Student: The target is a DUF2384 domain-containing protein.

Target sequence: MTAQPRLFSPKVLPMAPGAQPPGSQGDGVLEQLGLPAERAELVAEIRLGFPVVVVERLVNALQLPQHLLLRIARIAPATLARRRRTPDARLSPDESDRLYQIASTFRNAVALFEGDAAAAAGWLKEPAKALGGVAPIELLDTGAGAAEVSDLIGRLEHGVYA

Starting binder: SEELMEELIELYLKFIRIYRRYQEMAARRRARGEPDPEREKKAEELARLMKSLYEAMKQFSDEELKEVIELAKIIIEMGKELAKED

The two are predicted to dock like this:
């Protein structure tokens, strides 16, 4: 007798009707943000400063409240509001570099989840024992925290292939 | 607990690699004019179930998570069987 998936815990398991299986790999994260994928062009864009719309695009991709993304990226809300009213306004290079750190970590998480961006975004928001009970997204405000999350992603990738 | 949830996450990550291997095999079969709709239906049912377990993981008690983890292991073994080349 094999598994009995219908005979399950006392709680009724919600079944997501029409749920999509995991898709292709998620290398399109930077394209979704309107950012170049080629390294030299990306570095130039960071130095110039990302267009302000990248903030909104990243909020949507991560499914975060905007205020949380702004806190992690250290972008003042009043400054962002002013820039949004100015044609062709850009973020500072430092703000853009912090947004890229968040975006590249998200891209790596999407790859870990085989292109399932929603599952990756969900994972980034959940406290992890491996990170001392802190959600990965909360560590992305510093380069050291981002490195911790990157190391965790690498360990999880190794575990699933081993 | 966080330990049980992390175990389920790792099982989910393992399953999606198995499912990708299945999808590659199924695509090769379709390209040869040899689709297997019954196997495709079973694989999709397993994928939907596994994703539902992952999405609902915070809603489970620890006792329920232990049961979900055992179910996820069974789903993985069924997925491996479906992903085998004939």
């Amino acid at each position: 007798m094999t598994a009995q998936p219908r005979l399950f815990s006392p709680k009724v398991l919600p079944m997501a009707p029409g749920a999509q299986p995991p898709g292709s790999q998620g290398d399109g994260v930077l394209e979704q943000l309107g950012l170049p994928a080629e390294r030299a062009e990306l570095v130039a864009e960071i130095r110039l400063g990302f267009p302000v719309v990248v903030v909104e695009r990243l909020v949507n991709a991560l499914q975060l409240p905007q205020h949380l993304l702004l806190r992690i990226a250290r972008i003042a809300p009043a400054t962002l509001a002013r820039r949004r009213r100015t044609p062709d306004a850009r973020l500072s290079p430092d703000e853009s570099d912090r947004l890229y750190q968040i975006a590249s970590t998200f891209r790596n998480a999407v790859a870990l989840f085989e292109g399932d961006a929603a599952a990756a975004a969900g994972w980034l928001k959940e406290p992890a024992k491996a990170l001392g009970g802190v959600a990965p997204i909360e560590l992305l405000d510093t380069g050291a925290g981002a490195a911790e999350v990157s190391d965790l992603i690498g360990r999880l990738e190794h575990g699933v292939y081993a | 607990s966080e330990e049980l949830m992390e175990e389920l996450i790792e099982l989910y990550l393992k399953f999606i690699r198995i499912y990708r291997r299945y999808q590659e095999m199924a695509a090769r079969r379709r390209a040869r004019g040899e689709p297997d709709p019954e196997r495709e239906k079973k694989a999709e049912e397993l994928a939907r179930l596994m994703k539902s377990l992952y999405e609902a993981m915070k809603q489970f008690s620890d006792e329920e998570l232990k049961e979900v983890i055992e179910l996820a292991k069974i789903i993985i073994e069924m997925g491996k069987e479906l992903a085998k080349e004939d």

Tutor: All structures and binding outcomes here are computed predictions, not measurements.

Student: With the binder edit S52W, is predicted binding tightened or loosened?

Tutor: Seemingly neither. Ser52, on the binder's second helix, grazes the target's Leu13 and Pro14. Tryptophan rests against target Leu13, Ala16 and Ala19 in a shifted pose, but the added contact brings no evident benefit, so serine stays.

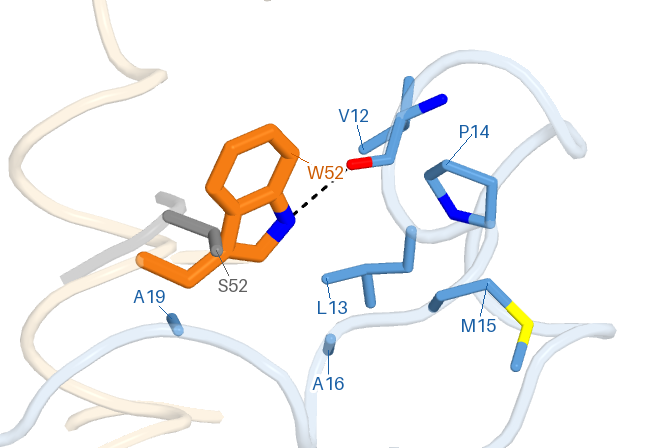
S52W near target Leu13, Pro14, Ala16 and Ala19, with the old side chain gray, the new one orange and target residues blue. Only one of the repeated predictions is pictured each time, with dashes for its possible hydrogen bonds; the text counts only contacts that most of the models share.

Student: Would you class E2D with Y54T as affinity-enhancing, affinity-reducing or neutral?

Tutor: Affinity-reducing, in the prediction. Binder Tyr54, on the second helix, lies against target Phe113 and hydrogen-bonds to the backbone of Ala119, while binder Glu2 only skims the target loop around Lys129. Threonine probably cannot match the ring's reach, but this candidate cannot be placed reliably, and either edit could contribute.

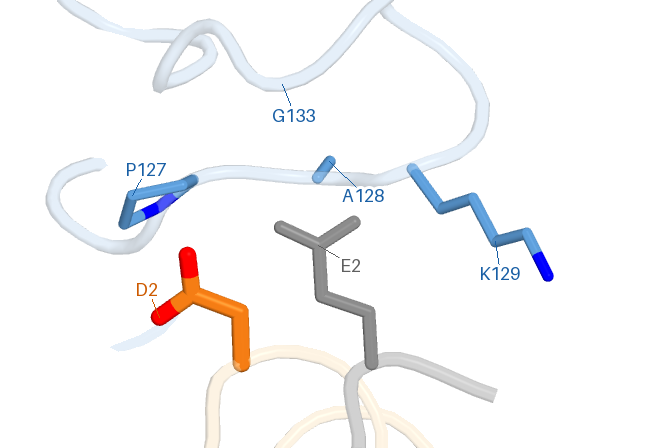
E2D beside target Pro127, Ala128, Lys129 and Gly133.

Student: Might L13I with Y19W be expected to bind more poorly?

Tutor: No; binding is expected to be similar. On the first helix, Ile13 keeps leucine's contacts with target Leu112, Phe113 and Val160 but misses Leu156. Trp19 reaches target Pro22, where tyrosine had no steady partner. The binder shifts, its Tyr12 gaining a hydrogen bond to target Asp116 and its Arg20 losing a salt bridge to target Glu114. Such gains and losses may cancel, and neither edit is kept.

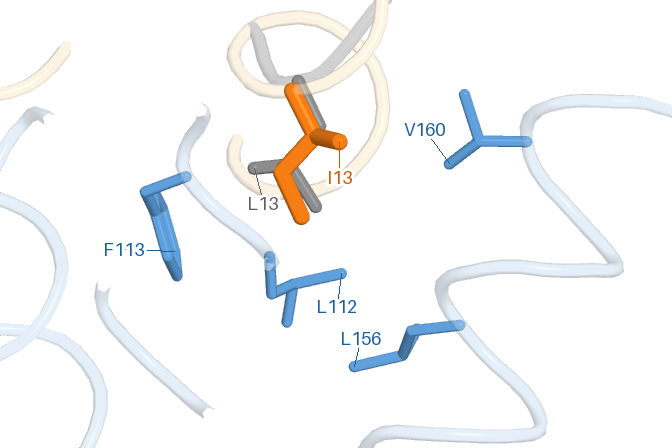
L13I among target Leu112, Phe113, Leu156 and Val160.

Student: True or false: relative to the best design so far, I9T would favor binding.

Tutor: False; predicted binding is about the same. Ile9, on the binder's first helix, leans on target Trp123, whereas the smaller, polar threonine only brushes Trp123 and Phe113. The pose moves, and binder Tyr54 leaves target Ala119. Isoleucine stays, though it may be contributing little.

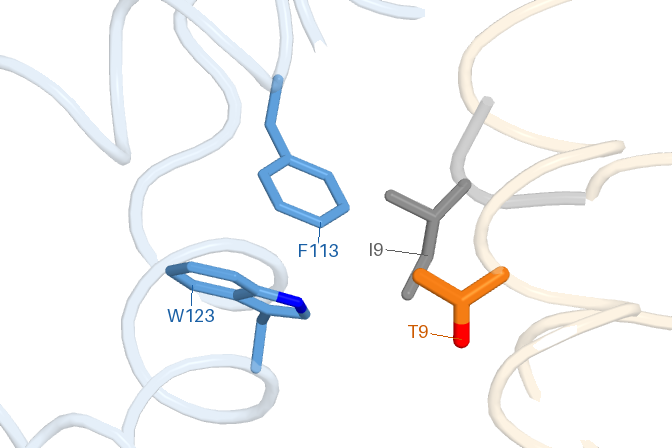
I9T beside target Phe113 and Trp123.

Student: Do E2D and K51Y together tighten or loosen binding?

Tutor: They loosen it greatly, by the look of the prediction. Binder Lys51, on the second helix, forms a salt bridge with target Asp116 that uncharged tyrosine cannot replace. That is a plausible cost, but no trustworthy pose emerges, and E2D is not tested alone.

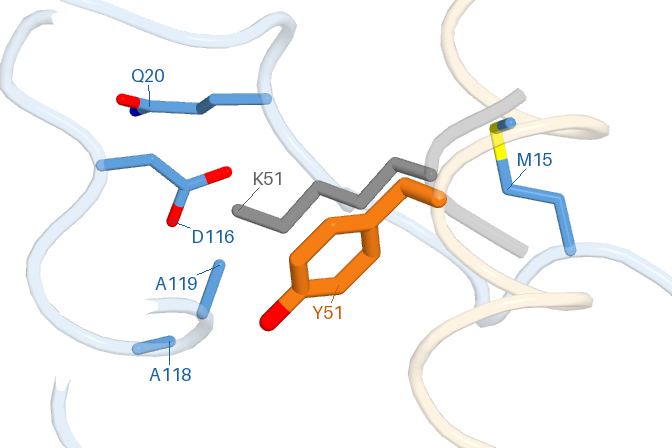
K51Y near target Asp116, Ala118 and Ala119.

Student: How would you classify I9R with Y12L?

Tutor: As strongly affinity-reducing, by prediction. Binder Ile9 and Tyr12 sit against target Trp123 and Phe113, respectively. Arginine brings a charge to this aromatic patch, and leucine removes a ring from it. Either could hurt, though the candidate's placement is too uncertain to tell.

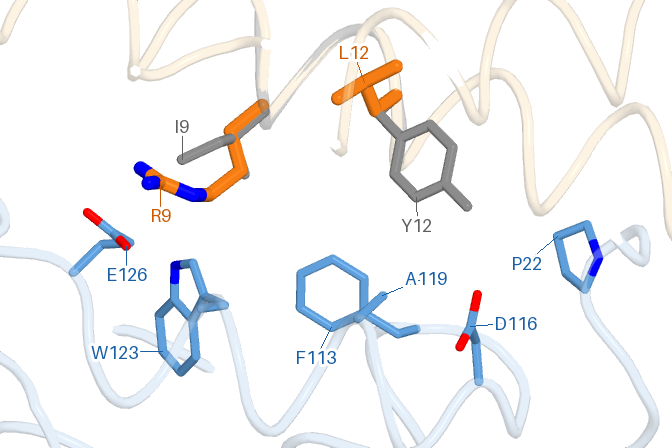
I9R and Y12L laid onto the earlier design's pose, near target Phe113 and Trp123.

Student: Might I9L be expected to bind more poorly?

Tutor: No; it is predicted to bind far better. Binder Leu9 packs against both Phe113 and Trp123 of the target, where isoleucine engaged only Trp123. Leucine is just as hydrophobic but branches farther from the backbone, which may fit these rings better and also suits a helix. The gain comes despite a shift that separates binder Glu6 from target Ala128 and binder Tyr54 from target Ala119. This becomes the best design so far.

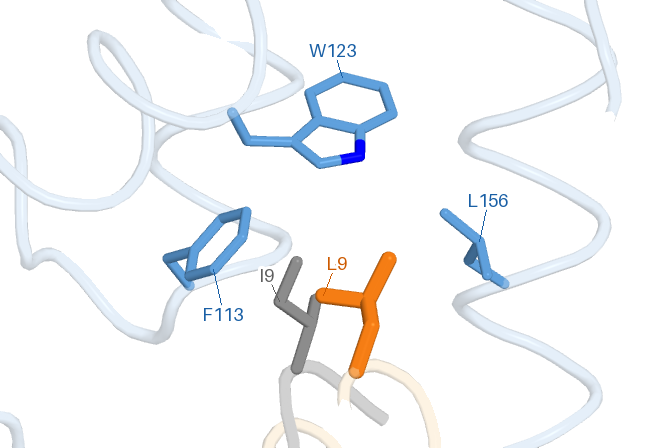
I9L with target Phe113, Trp123 and Leu156.

Student: True or false: on that design, L9F with K51A would favor binding.

Tutor: False; it is expected to disfavor binding heavily. Phenylalanine may be too bulky for leucine's place against target Phe113 and Trp123, and alanine cannot form the salt bridge to target Asp116. With two edits and no dependable pose, the causes cannot be separated.

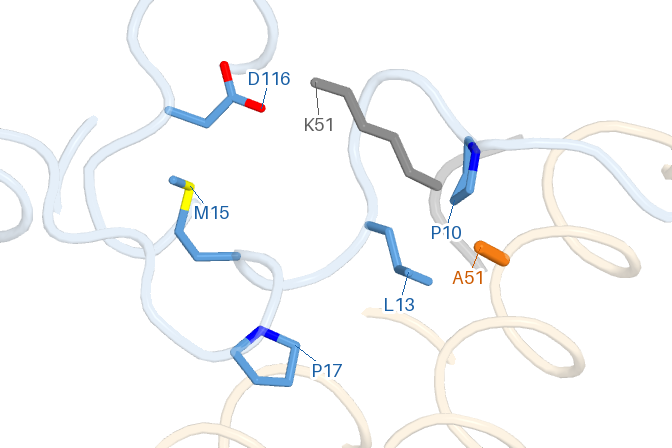
K51A near target Asp116, Met15 and Pro17.

Student: With L13W and Q23N, is predicted binding tightened or loosened?

Tutor: Loosened, and by a lot. Binder Leu13 nestles among target Leu112, Phe113, Leu156 and Val160, while binder Gln23 has no lasting contact. Tryptophan overfilling that hydrophobic pocket seems the likelier cause, although the new arrangement is unresolved.

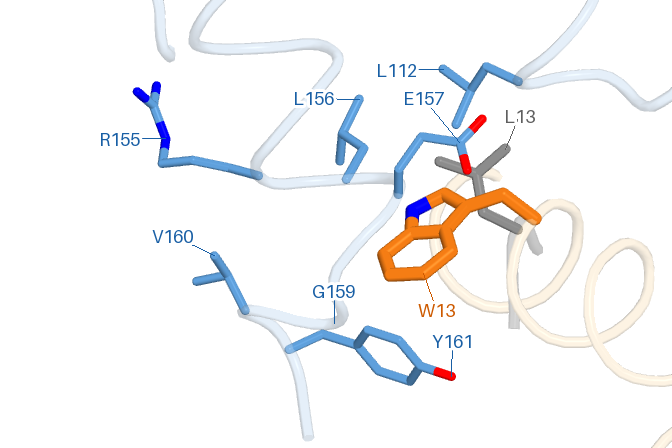
L13W among target Leu112, Leu156, Val160 and Tyr161.

Student: Is R20D affinity-enhancing, affinity-reducing or neutral?

Tutor: Sharply affinity-reducing, as computed. Arg20, on the binder's first helix, lies along target Glu114 and forms a salt bridge with it. The candidate has no reliable pose, but a short, negative aspartate would presumably lose both interactions and could repel the glutamate.

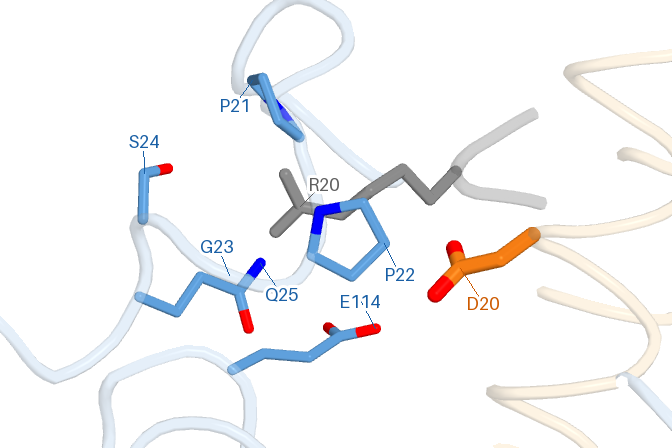
R20D near target Glu114, Pro22 and Gly23.

Student: Might Y12R with L13F bind more poorly?

Tutor: Yes, much poorer binding is expected. Binder Tyr12 and Leu13 both touch target Phe113. Arginine swaps a ring for a charge, and phenylalanine may crowd the pocket that leucine fills. Both are inferences, since the complex cannot be modelled with confidence.

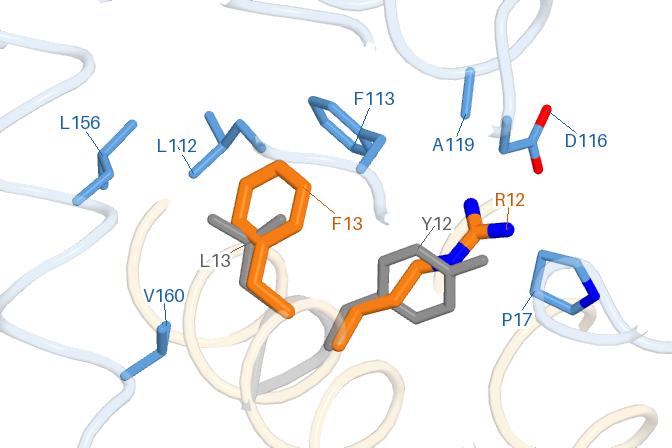
L13F and Y12R laid onto the earlier design's pose, with target Leu112, Phe113, Leu156 and Val160.

Student: True or false: I16L with Y19N would favor binding.

Tutor: True, according to the prediction, and both edits carry forward. On the first helix, Leu16 meets target Phe113 and Glu114 just as isoleucine did, and neither tyrosine nor asparagine at 19 holds a steady contact. The pose adjusts, and binder Arg20 gains a hydrogen bond to target Tyr161. That may help, but the edited residues' own contacts do not explain the gain.

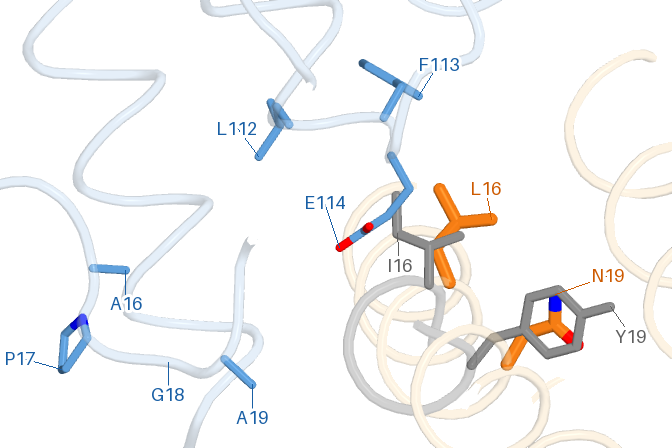
I16L and Y19N with target Leu112, Phe113 and Glu114.

Student: With E6F and L9Q, is binding tightened or loosened?

Tutor: Greatly loosened, as modelled. Binder Glu6 lightly touches target Lys129 and Ala130, whereas phenylalanine finds no stable partner. Polar Gln9 only grazes target Trp123, giving up leucine's packing against both rings. The binder also moves, and its Arg20 loses the bond to target Tyr161. The lost hydrophobic packing probably matters, though both edits may share the blame.

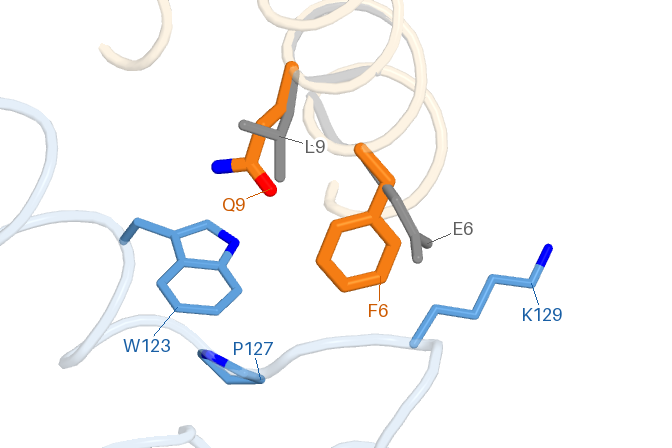
L9Q and E6F near target Trp123, Pro127 and Lys129, with the old binder laid onto the new pose.

Student: Which class does E6K fall into?

Tutor: Affinity-reducing, the prediction says. Lysine loses glutamate's light contact with target Lys129 and Ala130. It also puts a positive charge near Lys129, so repulsion may explain why such a peripheral position matters.

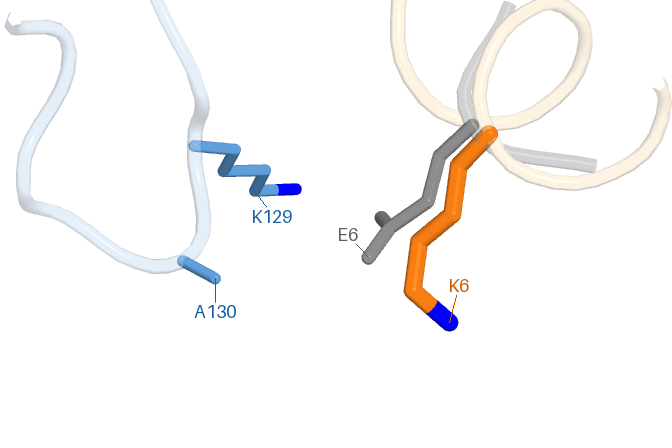
E6K beside target Lys129 and Ala130.

Student: Might L9A be expected to bind more poorly?

Tutor: Yes, far poorer binding is expected. Alanine reaches neither Phe113 nor Trp123 of the target. The binder resettles with some new contacts, but its Glu3 loses a salt bridge to target Lys129 and its Leu13 leaves target Val160. This single edit suggests that Leu9 helps seat the whole first helix.

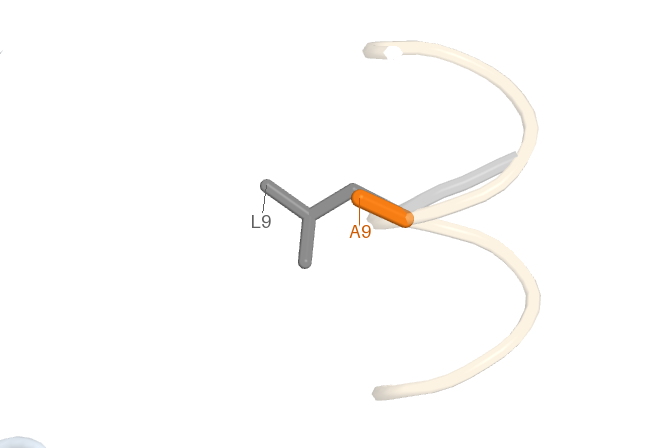
L9A, with the old binder laid onto the new pose.

Student: True or false: K14R with M57R would favor binding.

Tutor: False; computed binding is essentially unaffected. Binder Arg14 skims target Gly159 and Val160, much as lysine skimmed Val160. In a shifted pose, binder Arg57 forms a salt bridge with target Glu126, where methionine had no steady contact. Binder Lys58 already pairs with that glutamate, so a second partner may add little. Neither edit is kept.

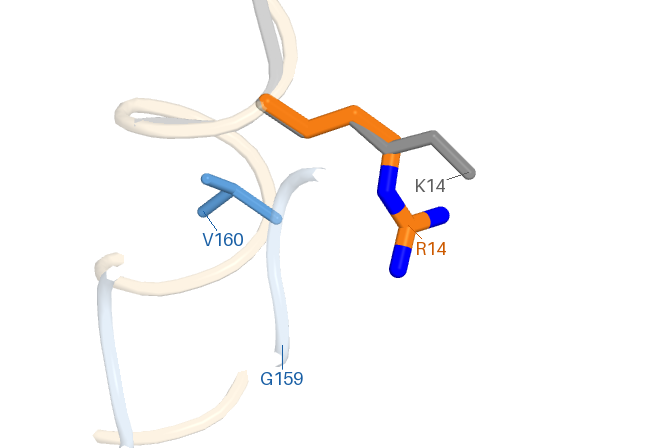
K14R near target Gly159 and Val160, with the old binder laid onto the new pose.

Student: With E2W and E10M, is predicted binding tightened or loosened?

Tutor: Seemingly neither. Binder Trp2 covers target Pro127, Ala128 and Lys129, where glutamate just brushed Lys129. Binder Met10 trades glancing contacts with target Leu156 and Val160 for packing against Gly159. The extra contact yields no apparent gain, and the best design so far stands.

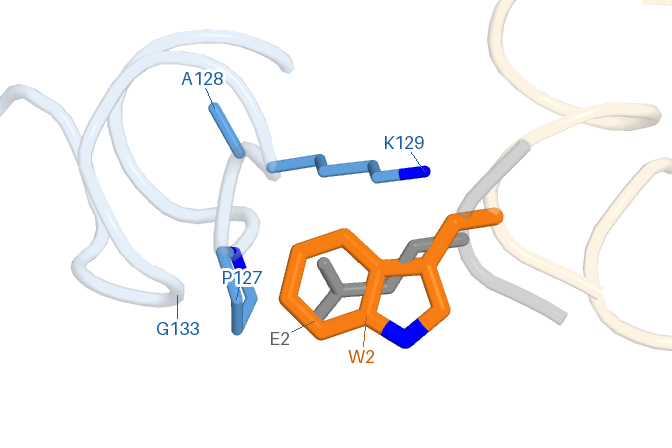
E2W beside target Pro127, Ala128, Lys129 and Gly133.

Student: How would you classify E2L with E3D?

Tutor: As affinity-enhancing, by prediction, and both edits are kept. At the start of the first helix, Leu2 rests on target Pro127 and Lys129, replacing glutamate's faint touch. The shorter Asp3 preserves the packing and salt bridge with Lys129, and as the pose shifts, binder Glu6 settles against that lysine too. The pair may fit this loop more snugly, but neither edit can be credited alone.

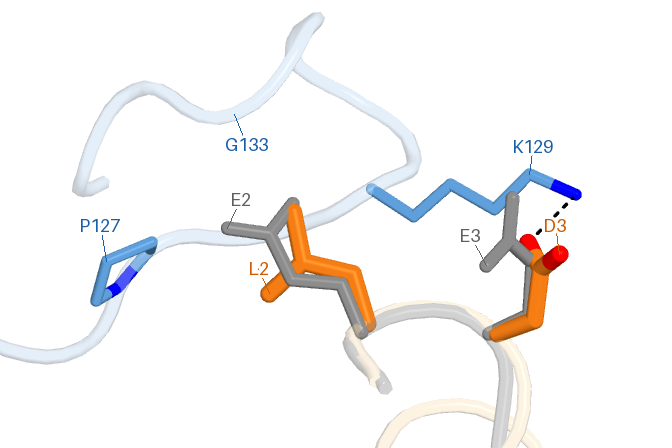
E2L and E3D near target Pro127, Lys129 and Gly133, with the old binder laid onto the new pose.

Student: Which design is best overall?

Tutor: That last candidate, which carries E2L, E3D, I9L, I16L and Y19N. Its interface is modelled with confidence, and it is predicted to bind far better than the start.

Final binder: SLDLMEELLELYLKFLRINRRYQEMAARRRARGEPDPEREKKAEELARLMKSLYEAMKQFSDEELKEVIELAKIIIEMGKELAKED

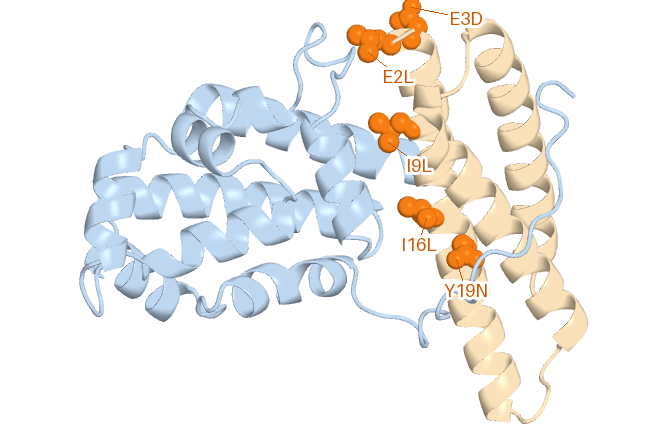
The final complex, with the target pale blue, the binder pale orange and side chains that differ from the start as orange spheres.

Student: What does this target want from a binder?

Tutor: The predictions favor a hydrophobic helix face over target Phe113, Trp123 and their neighbors, built from binder Leu9, Tyr12, Leu13 and Leu16, with Tyr54 alongside. The clearest preference is for leucine at 9, well ahead of isoleucine, threonine or alanine. Position 13 seems to suit a medium aliphatic side chain, since both candidates with an aromatic there fare far worse, though each has a second edit.

Around that core, they favor complementary charges: binder Arg17 and Arg20 at target Glu114, both also hydrogen-bonding to target Tyr161, binder Lys51 at target Asp116, and binder Lys58 at target Glu126. Near target Lys129, they favor acidic residues at binder positions 3 and 6, with Leu2 beside them. The predictions argue against reversing the charge at 6 or 20, replacing Leu9 with something small or polar, and counting on extra contact at the rim to improve predicted binding.